Refining a nanobody against a BFN domain-containing protein

The target is a BFN domain-containing protein from Nitrospirota, or possibly one domain of it. Its site combines a largely hydrophobic helical face with neighbouring strands and loops.

Target sequence: MEEHAPQTTEPLIQLEVNRVVEDSTTDTRIVVLTRADGASDLFMVWVGASEGEAIRRALDTSTTPRPMSHDLIKSFGEHLGVKMERAVLTDVKSSTYYATVFLENKGVVRTIDSRPSDAFALALRCRAPIYVTQDVWTRRSGQNLDAWLSKLETKNIGAQEV

Starting nanobody (VHH) sequence: QVQLVESGGGLVQAGGSLRLSCTASGRTSDLFFAAWFRQAPGKEREFLATVLWFIDGTYYMDSVKGRFTISRDKGKNTVYLQMDSLKPEDTAVYYCTAALSPSLANAYWGQGTQVTVSS

Predicted starting complex, target first:
């Protein structure tokens, strides 16, 4: 069992999942997160199609005839008295984001390493807050927006890039 | 499905002002952004300004920054381009575009509105 002091000395930025965006020319999804404080910056995380659908379903509060994997995981936690406290995007290496899920049981907080997609899907179902570290925010938020604007600047009518 | 209709183009003297409008209809709640482009005769279509649909974010090309202002009215599903201090080189067909993703692939385009700036 890993007792883990929270990263409480590191500044955290609270995020909200705003939407999951499809690109009709690829089989990927973009999870768009915005700051809970209302700042206009964007944070975008690319995920696979099935991962994006799991997130979108939670965001829309859509249900399925049978519980899906994330529904089952939530149910296991509830039946065992485990509460999801928060999810935190803690690092990015190359193009891979790392997330940590914080769980509480009987007053003890424990952590699980997670893909961002699973952390988002669970946090939305469990109504747990989502955060990013200041370091990850600084390294990635502006670069996503600048890259997008640069592509708009260079586009001609009728040109398409996948 | 989203449809875009531009209006407000016309003839204006250099130094004047003009306001373009672009009204979106259909499934507009899922839009990611709206933007204005223009195309002068014999030139490629160029990006001018964009506004994000779901947060307060606007961005401009340097060539129009300070003279053009993009805005939107969320209640009317309308995007505006306020053009001030117009020059003859601003003469072009102005196009409104919008998309459901941060890509122009499968973006929706209006039919264009002509702006002519006389010297």
């Amino acid at each position: 069992m890993e007792e883990h002091a929270p990263q409480t000395t590191e500044p955290l930025i609270q995020l909200e999942v705003n939407r999951v965006v499809e690109d009709s020319t690829t089989d990927t999804r973009i999870v768009v997160l915005t700051r809970a404080d209302g700042a206009s910056d964007l944070f975008m995380v690319w995920v696979g199609a099935s991962e994006g659908e799991a997130i979108r379903r939670a965001l829309d509060t859509s249900t399925t005839p049978r519980p899906m994997s994330h529904d089952l995981i939530k149910s296991f936690g509830e039946h065992l008295g485990v509460k999801m406290e928060r999810a935190v995007l803690t690092d990015v290496k190359s193009s891979t984001y790392y997330a940590t899920v914080f769980l509480e049981n009987k007053g003890v907080v424990r952590t699980i390493d997670s893909r961002p997609s699973d952390a988002f899907a669970l946090a939305l179902r469990c109504r747990a807050p989502i955060y990013v570290t200041q370091d990850v925010w600084t390294r990635r938020s502006g670069q996503n927006l600048d890259a997008w604007l640069s592509k708009l600047e260079t586009k001609n009518i009728g040109a398409q890039e996948v | 499905q989203v449809q875009l209709v531009e209006s407000g183009g016309g003839l204006v003297q250099a130094g004047g002002s003009l306001r373009l409008s672009c009204t979106a209809s259909g499934r507009t709640s899922d839009l990611f952004f709206a933007a204005w482009f223009r195309q002068a005769p014999g030139k490629e279509r160029e990006f001018l300004a964009t506004v994000l649909w779901f947060i307060d974010g606007t961005y401009y090309m340097d060539s129009v920054k300070g003279r053009f202002t993009i805005s939107r009215d969320k209640g009317k599903n309308t995007v505006y381009l306020q053009m001030d201090s117009l020059k003859p080189e601003d003469t072009a067909v102005y196009y409104c575009t919008a998309a459901l993703s941060p890509s122009l692939a499968n973006a929706y385009w209006g039919q264009g509105t002509q702006v002519t700036v006389s010297s």

Residues are numbered sequentially along each chain, not by an antibody scheme. All structures and effects on binding come from computation, not measurement.

Initially, the binder's Phe33, Phe47, Thr50, Tyr59 and Leu104 cover the helical face formed by target Leu145, Trp148, Leu149 and Leu152. Binder Phe32 and Phe54 reach the strands. Each candidate is made from the best design so far, the incumbent, and compared with it.

1. Leu52→Phe in CDR2 and Pro102→Gly in CDR3 send computed binding sharply up. Phe52 keeps leucine's contacts with target Leu42 and Trp148 and adds Met44 and Leu145, suggesting that the ring fills this hydrophobic patch more completely. Gly102 gives up proline's packing on target Ile30 and Trp148 but retains the backbone hydrogen bond to Trp148. It also bonds to the backbone of target Glu22, plausibly because glycine has the amide hydrogen that proline lacks. Elsewhere, binder Phe32 gains target Arg19, while binder Ile55, Asn106 and Trp109 lose contacts with target Leu42, Ser24 and Ile157, respectively. Both mutations carry forward, their separate contributions unknown.

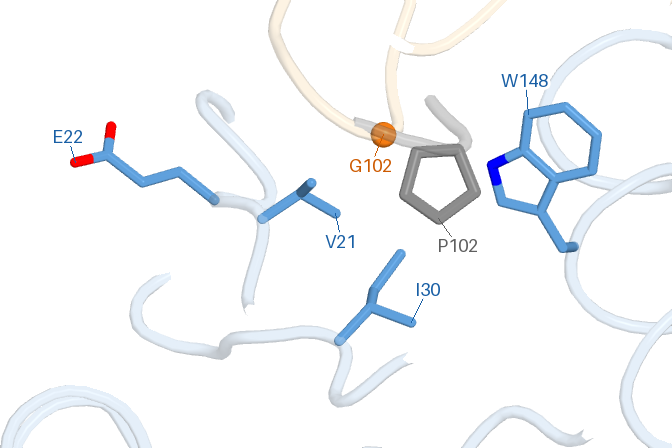
Pro102→Gly, with the old side chain gray, the new residue orange, and target Val21, Glu22, Ile30 and Trp148 blue. Each close-up shows one of several predicted models, with close polar atoms joined by dashes; the text goes by what most predictions agree on, which may be fewer bonds.

2. Phe32→Met in CDR1, with the reversion Phe52→Leu, gives a far poorer predicted binder. The incumbent's Phe32 spans target Arg19, Val21, Val32 and Trp148, and Phe52 likewise links strand and helix. The candidate cannot be placed reliably on the target. Losing the broad rings may loosen the packing, though neither mutation is isolated.

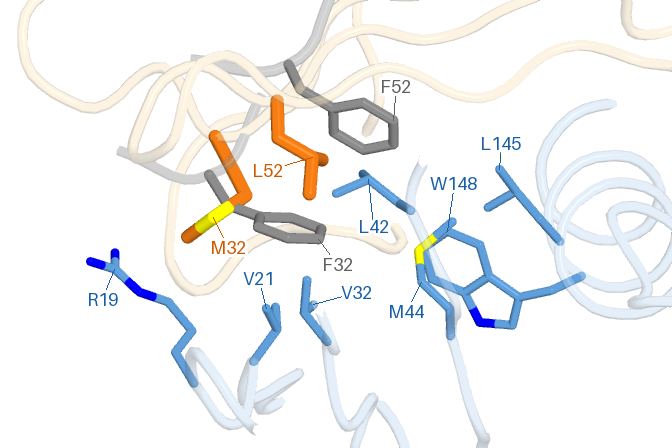
Phe32→Met and Phe52→Leu among target Arg19, Val21, Val32, Leu42, Met44, Leu145 and Trp148.

3. With Phe54→Leu in CDR2, the design ranks far lower. Phe54 lies against target Asn18, Arg19, Val32 and Leu42, whereas the leucine variant has no dependable binding geometry. Leucine is also hydrophobic, so the ring's size or flatness probably matters.

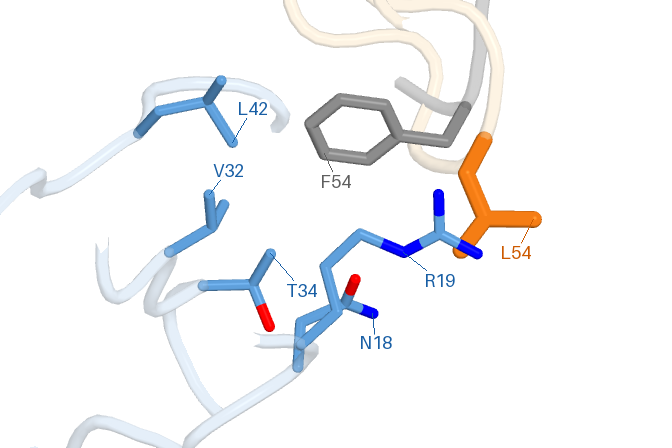
Phe54→Leu beside target Asn18, Arg19, Val32, Thr34 and Leu42.

4. Phe32→Thr alone takes computed binding steeply down. No convincing complex emerges. Short, polar threonine is probably unable to bridge target Val21 and Trp148 as phenylalanine does.

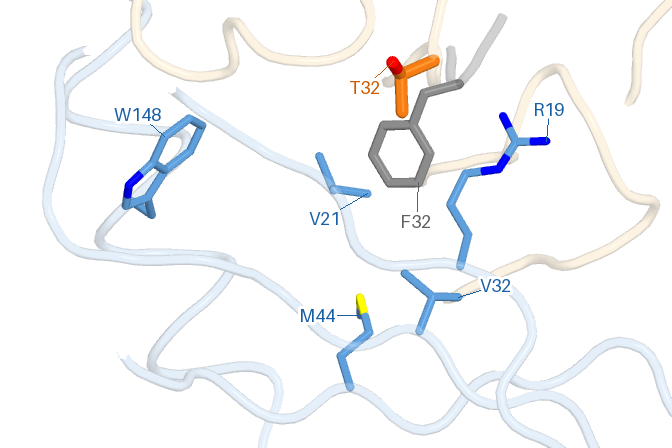
Phe32→Thr with target Arg19, Val21, Val32, Met44 and Trp148.

5. Tyr59→Met in CDR2 makes a much poorer predicted binder. Tyrosine rests on target Leu145 and Leu149; with methionine, the binder's placement becomes uncertain. A flexible chain may cover these helical leucines less well than a rigid ring.

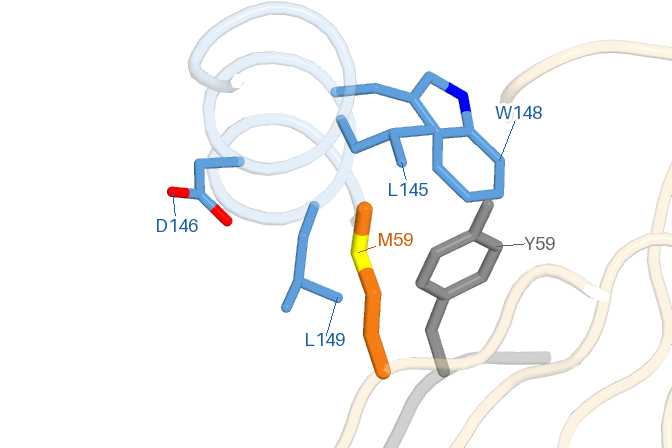
Tyr59→Met near target Leu145, Asp146, Trp148 and Leu149.

6. Combining Tyr59→Arg with Ala105→Ile in CDR3 ranks the design far lower. Arginine brings charge to the leucines that tyrosine covered, and isoleucine adds branched bulk where the backbone of Ala105 hydrogen-bonds to target Ser24. Either could be disruptive, but the modelled complex is too uncertain to reveal new contacts.

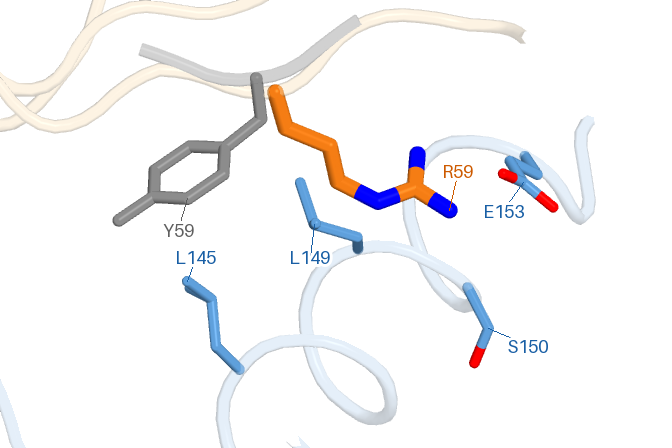
Tyr59→Arg laid onto the earlier design's pose, with target Leu145, Leu149, Ser150 and Glu153.

7. After Phe52→Tyr and the CDR3 mutation Ser103→Leu, computed binding goes far down. Tyrosine may push a hydroxyl into the nonpolar patch around target Leu42 and Met44, while leucine cannot make the side-chain hydrogen bond from Ser103 to target Ser24. Without a trustworthy structure, both explanations remain tentative.

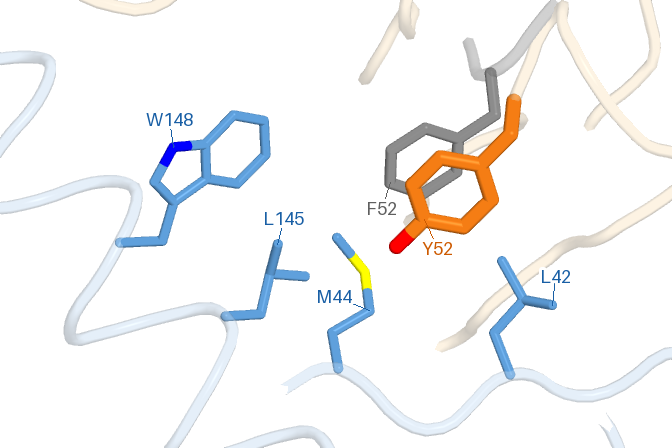
Phe52→Tyr among target Leu42, Met44, Leu145 and Trp148.

8. Ala105→Tyr by itself ranks far below the incumbent. Alanine's bond to target Ser24 uses the backbone, which tyrosine also offers, so that contact does not explain the result. The candidate finds no well-defined position, perhaps because the large ring crowds the loop.

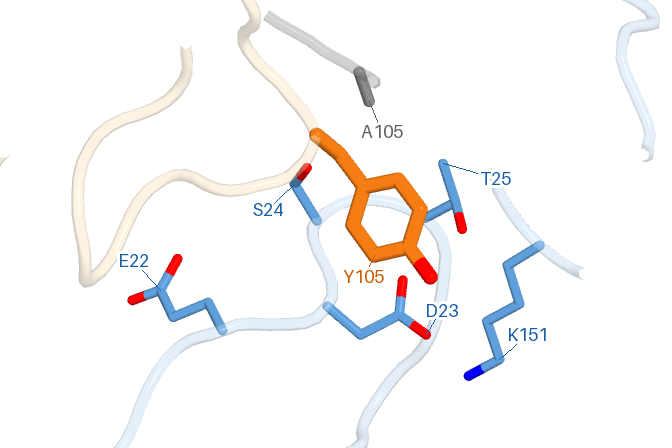
Ala105→Tyr laid onto the earlier design's pose, near target Glu22, Asp23, Ser24, Thr25 and Lys151.

9. Phe33→Met in CDR1 and Phe54→Asn together yield a far poorer predicted binder. One removes a ring from target Trp148 and Leu152; the other puts a small amide where a ring covered target Val32 and Leu42. No reliable arrangement results. Candidate 3 suggests that losing Phe54 could suffice, leaving the effect of Met33 unknown.

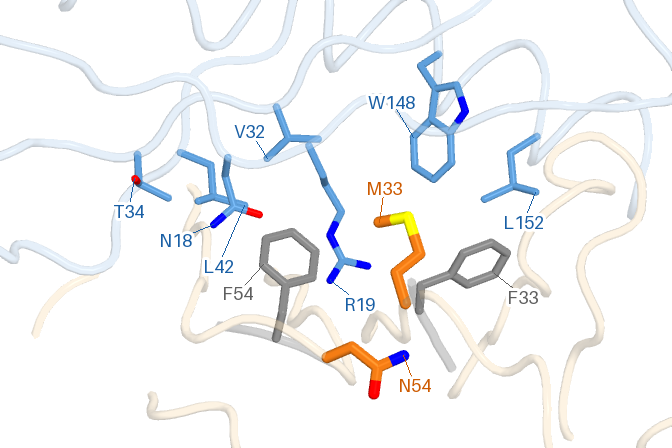
Phe54→Asn and Phe33→Met with target Asn18, Arg19, Val32, Leu42, Trp148 and Leu152.

10. Pairing Phe32→Tyr with Thr50→Leu in CDR2 drives computed binding sharply down. The added hydroxyl may fit badly where Phe32 meets the target's valines, and leucine may overfill the space Thr50 occupies against target Trp148 and Leu152. The binder's position is unresolved, and the two effects cannot be separated.

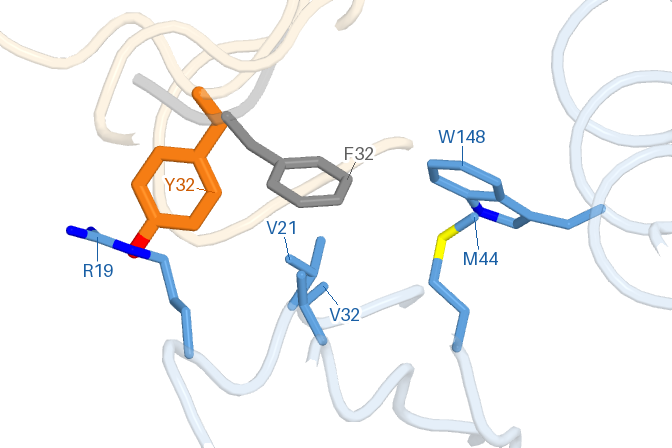
Phe32→Tyr beside target Arg19, Val21, Val32, Met44 and Trp148.

11. The candidate with Phe54→Ser and, in CDR3, Leu100→Phe ranks much lower. It has no credible binding mode. Serine is too small to replace the packing of Phe54 on the strands, a likely cost given candidate 3. Leu100 only grazes target Val21, and the effect of enlarging it is unclear.

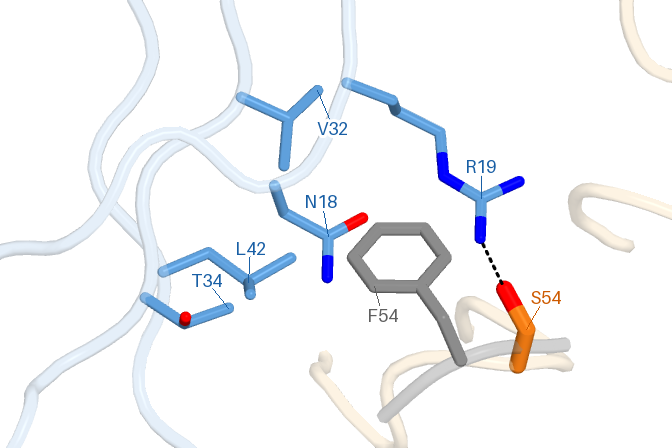
Phe54→Ser near target Asn18, Arg19, Val32, Thr34 and Leu42.

12. Gly57→Ser in CDR2 and Asn106→Gly in CDR3 make a better predicted binder. Gly57 has no persistent contact, whereas serine's hydroxyl hydrogen-bonds to the backbone of target Ser40. Asn106 only brushes target Ser24, so little is lost when glycine leaves it. The new bond or a freer CDR3 could account for the gain. Both mutations enter the incumbent.

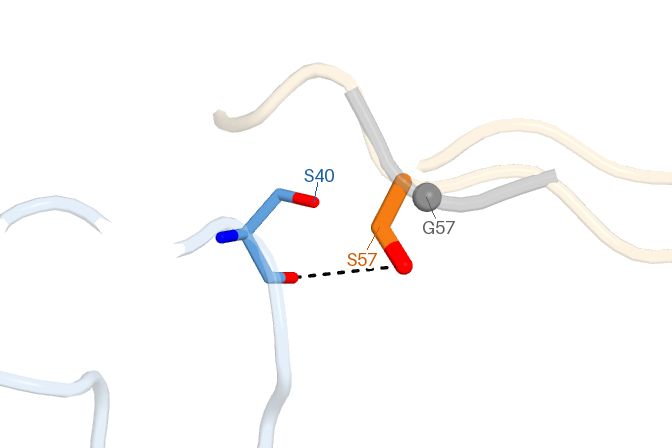
Gly57→Ser beside target Ser40.

13. With Phe33→Asp and the CDR3 mutation Ser101→Phe, computed binding falls steeply. Aspartate puts a charge where a ring covered target Trp148 and Leu152. Phenylalanine replaces a small residue that lies against target Glu22 and hydrogen-bonds to Ser24. Buried charge and crowding are both plausible causes, but the complex cannot be modelled with confidence.

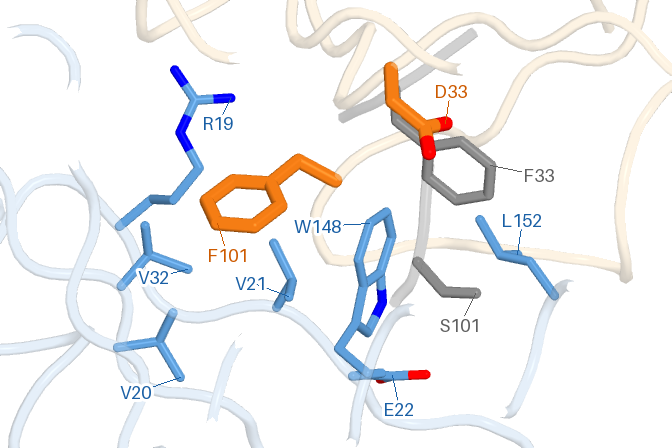
Ser101→Phe and Phe33→Asp laid onto the earlier design's pose, with target Arg19, Val21, Glu22, Val32, Trp148 and Leu152.

14. Ile55→Arg in CDR2, together with Ser101→Gly, ranks far lower. In the incumbent, Ile55 touches target Thr34, Ser40 and Leu42. Arginine keeps Thr34 and Ser40 and hydrogen-bonds to the backbone of target Ala39, but loses Leu42. Gly101 forfeits serine's bond to target Ser24 and only skims Glu22. From this pair alone, either loss could be responsible.

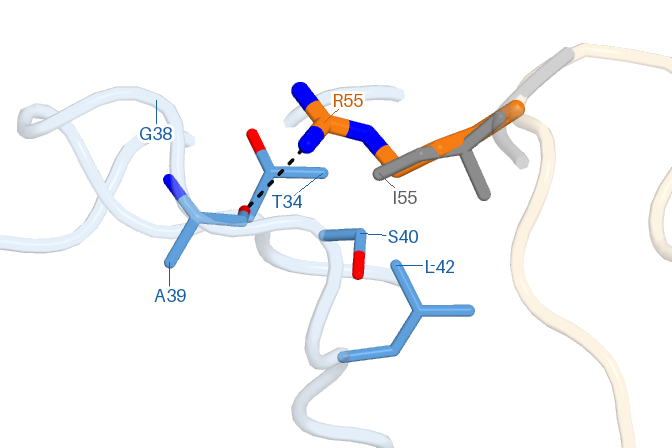
Ile55→Arg among target Thr34, Gly38, Ala39, Ser40 and Leu42.

15. With Ser101→Gly alone, computed binding goes up. Glycine trades serine's packing on target Glu22 and bond to Ser24 for glancing contact with Val21 and Glu22. Binder Leu31 gains a backbone hydrogen bond to target Arg19, and binder Ser103 now rests against target Ser24 instead of hydrogen-bonding to it. These contacts do not clearly explain the gain; glycine may let the loop settle more comfortably. The result also points to Arg55 as the liability in candidate 14. Gly101 is retained.

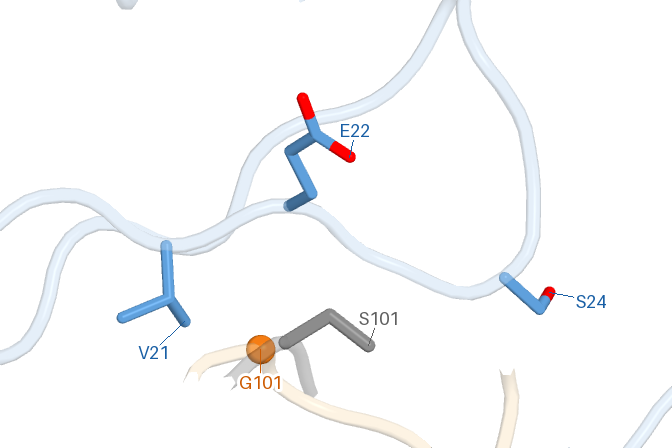
Ser101→Gly near target Val21, Glu22 and Ser24.

The best design is candidate 15, a far better predicted binder than the starting nanobody, with a confidently modelled interface. It carries Leu52→Phe, Gly57→Ser, Ser101→Gly, Pro102→Gly and Asn106→Gly.

Final sequence: QVQLVESGGGLVQAGGSLRLSCTASGRTSDLFFAAWFRQAPGKEREFLATVFWFIDSTYYMDSVKGRFTISRDKGKNTVYLQMDSLKPEDTAVYYCTAALGGSLAGAYWGQGTQVTVSS

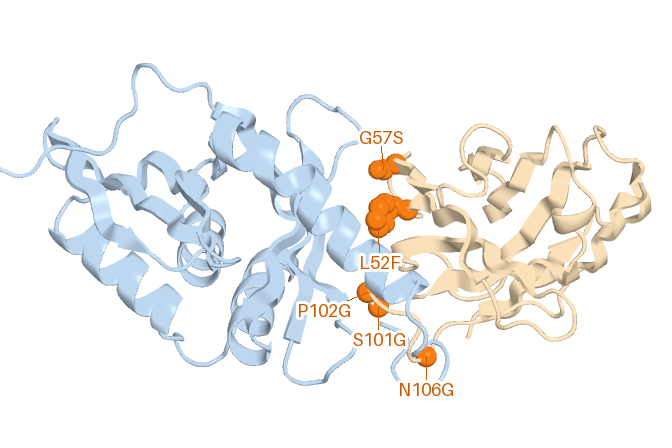
The whole final complex, with the target pale blue, the binder pale orange, and side chains that differ from the start as orange spheres.

Against this target, the predictions favor an aromatic binder surface spanning strands and helix. Binder Phe32 and Phe52 link the strands to target Trp148, Phe54 covers the region around target Arg19 and Val32, and Tyr59 covers target Leu145 and Leu149. Single mutations support the rings at 32, 54 and 59; the evidence for Phe52 and Phe33 comes only from pairs. Binder Phe33, Phe47, Thr50 and Leu104 surround target Leu152, while position 55, beside target Leu42, favors hydrophobic isoleucine over arginine.

In CDR3, the predictions favor small residues near target Glu22 and Ser24: glycine at 101, alanine over tyrosine at 105, and, in company with Phe52, a hydrogen-bonding glycine backbone at 102. Ser57 and Gly106 are favored as a pair, although the serine's bond is not among the final design's steady contacts. The changes to avoid, on these predictions, are replacing the rings with smaller or more flexible side chains, putting polar or charged groups on the hydrophobic patches, and adding bulk to CDR3.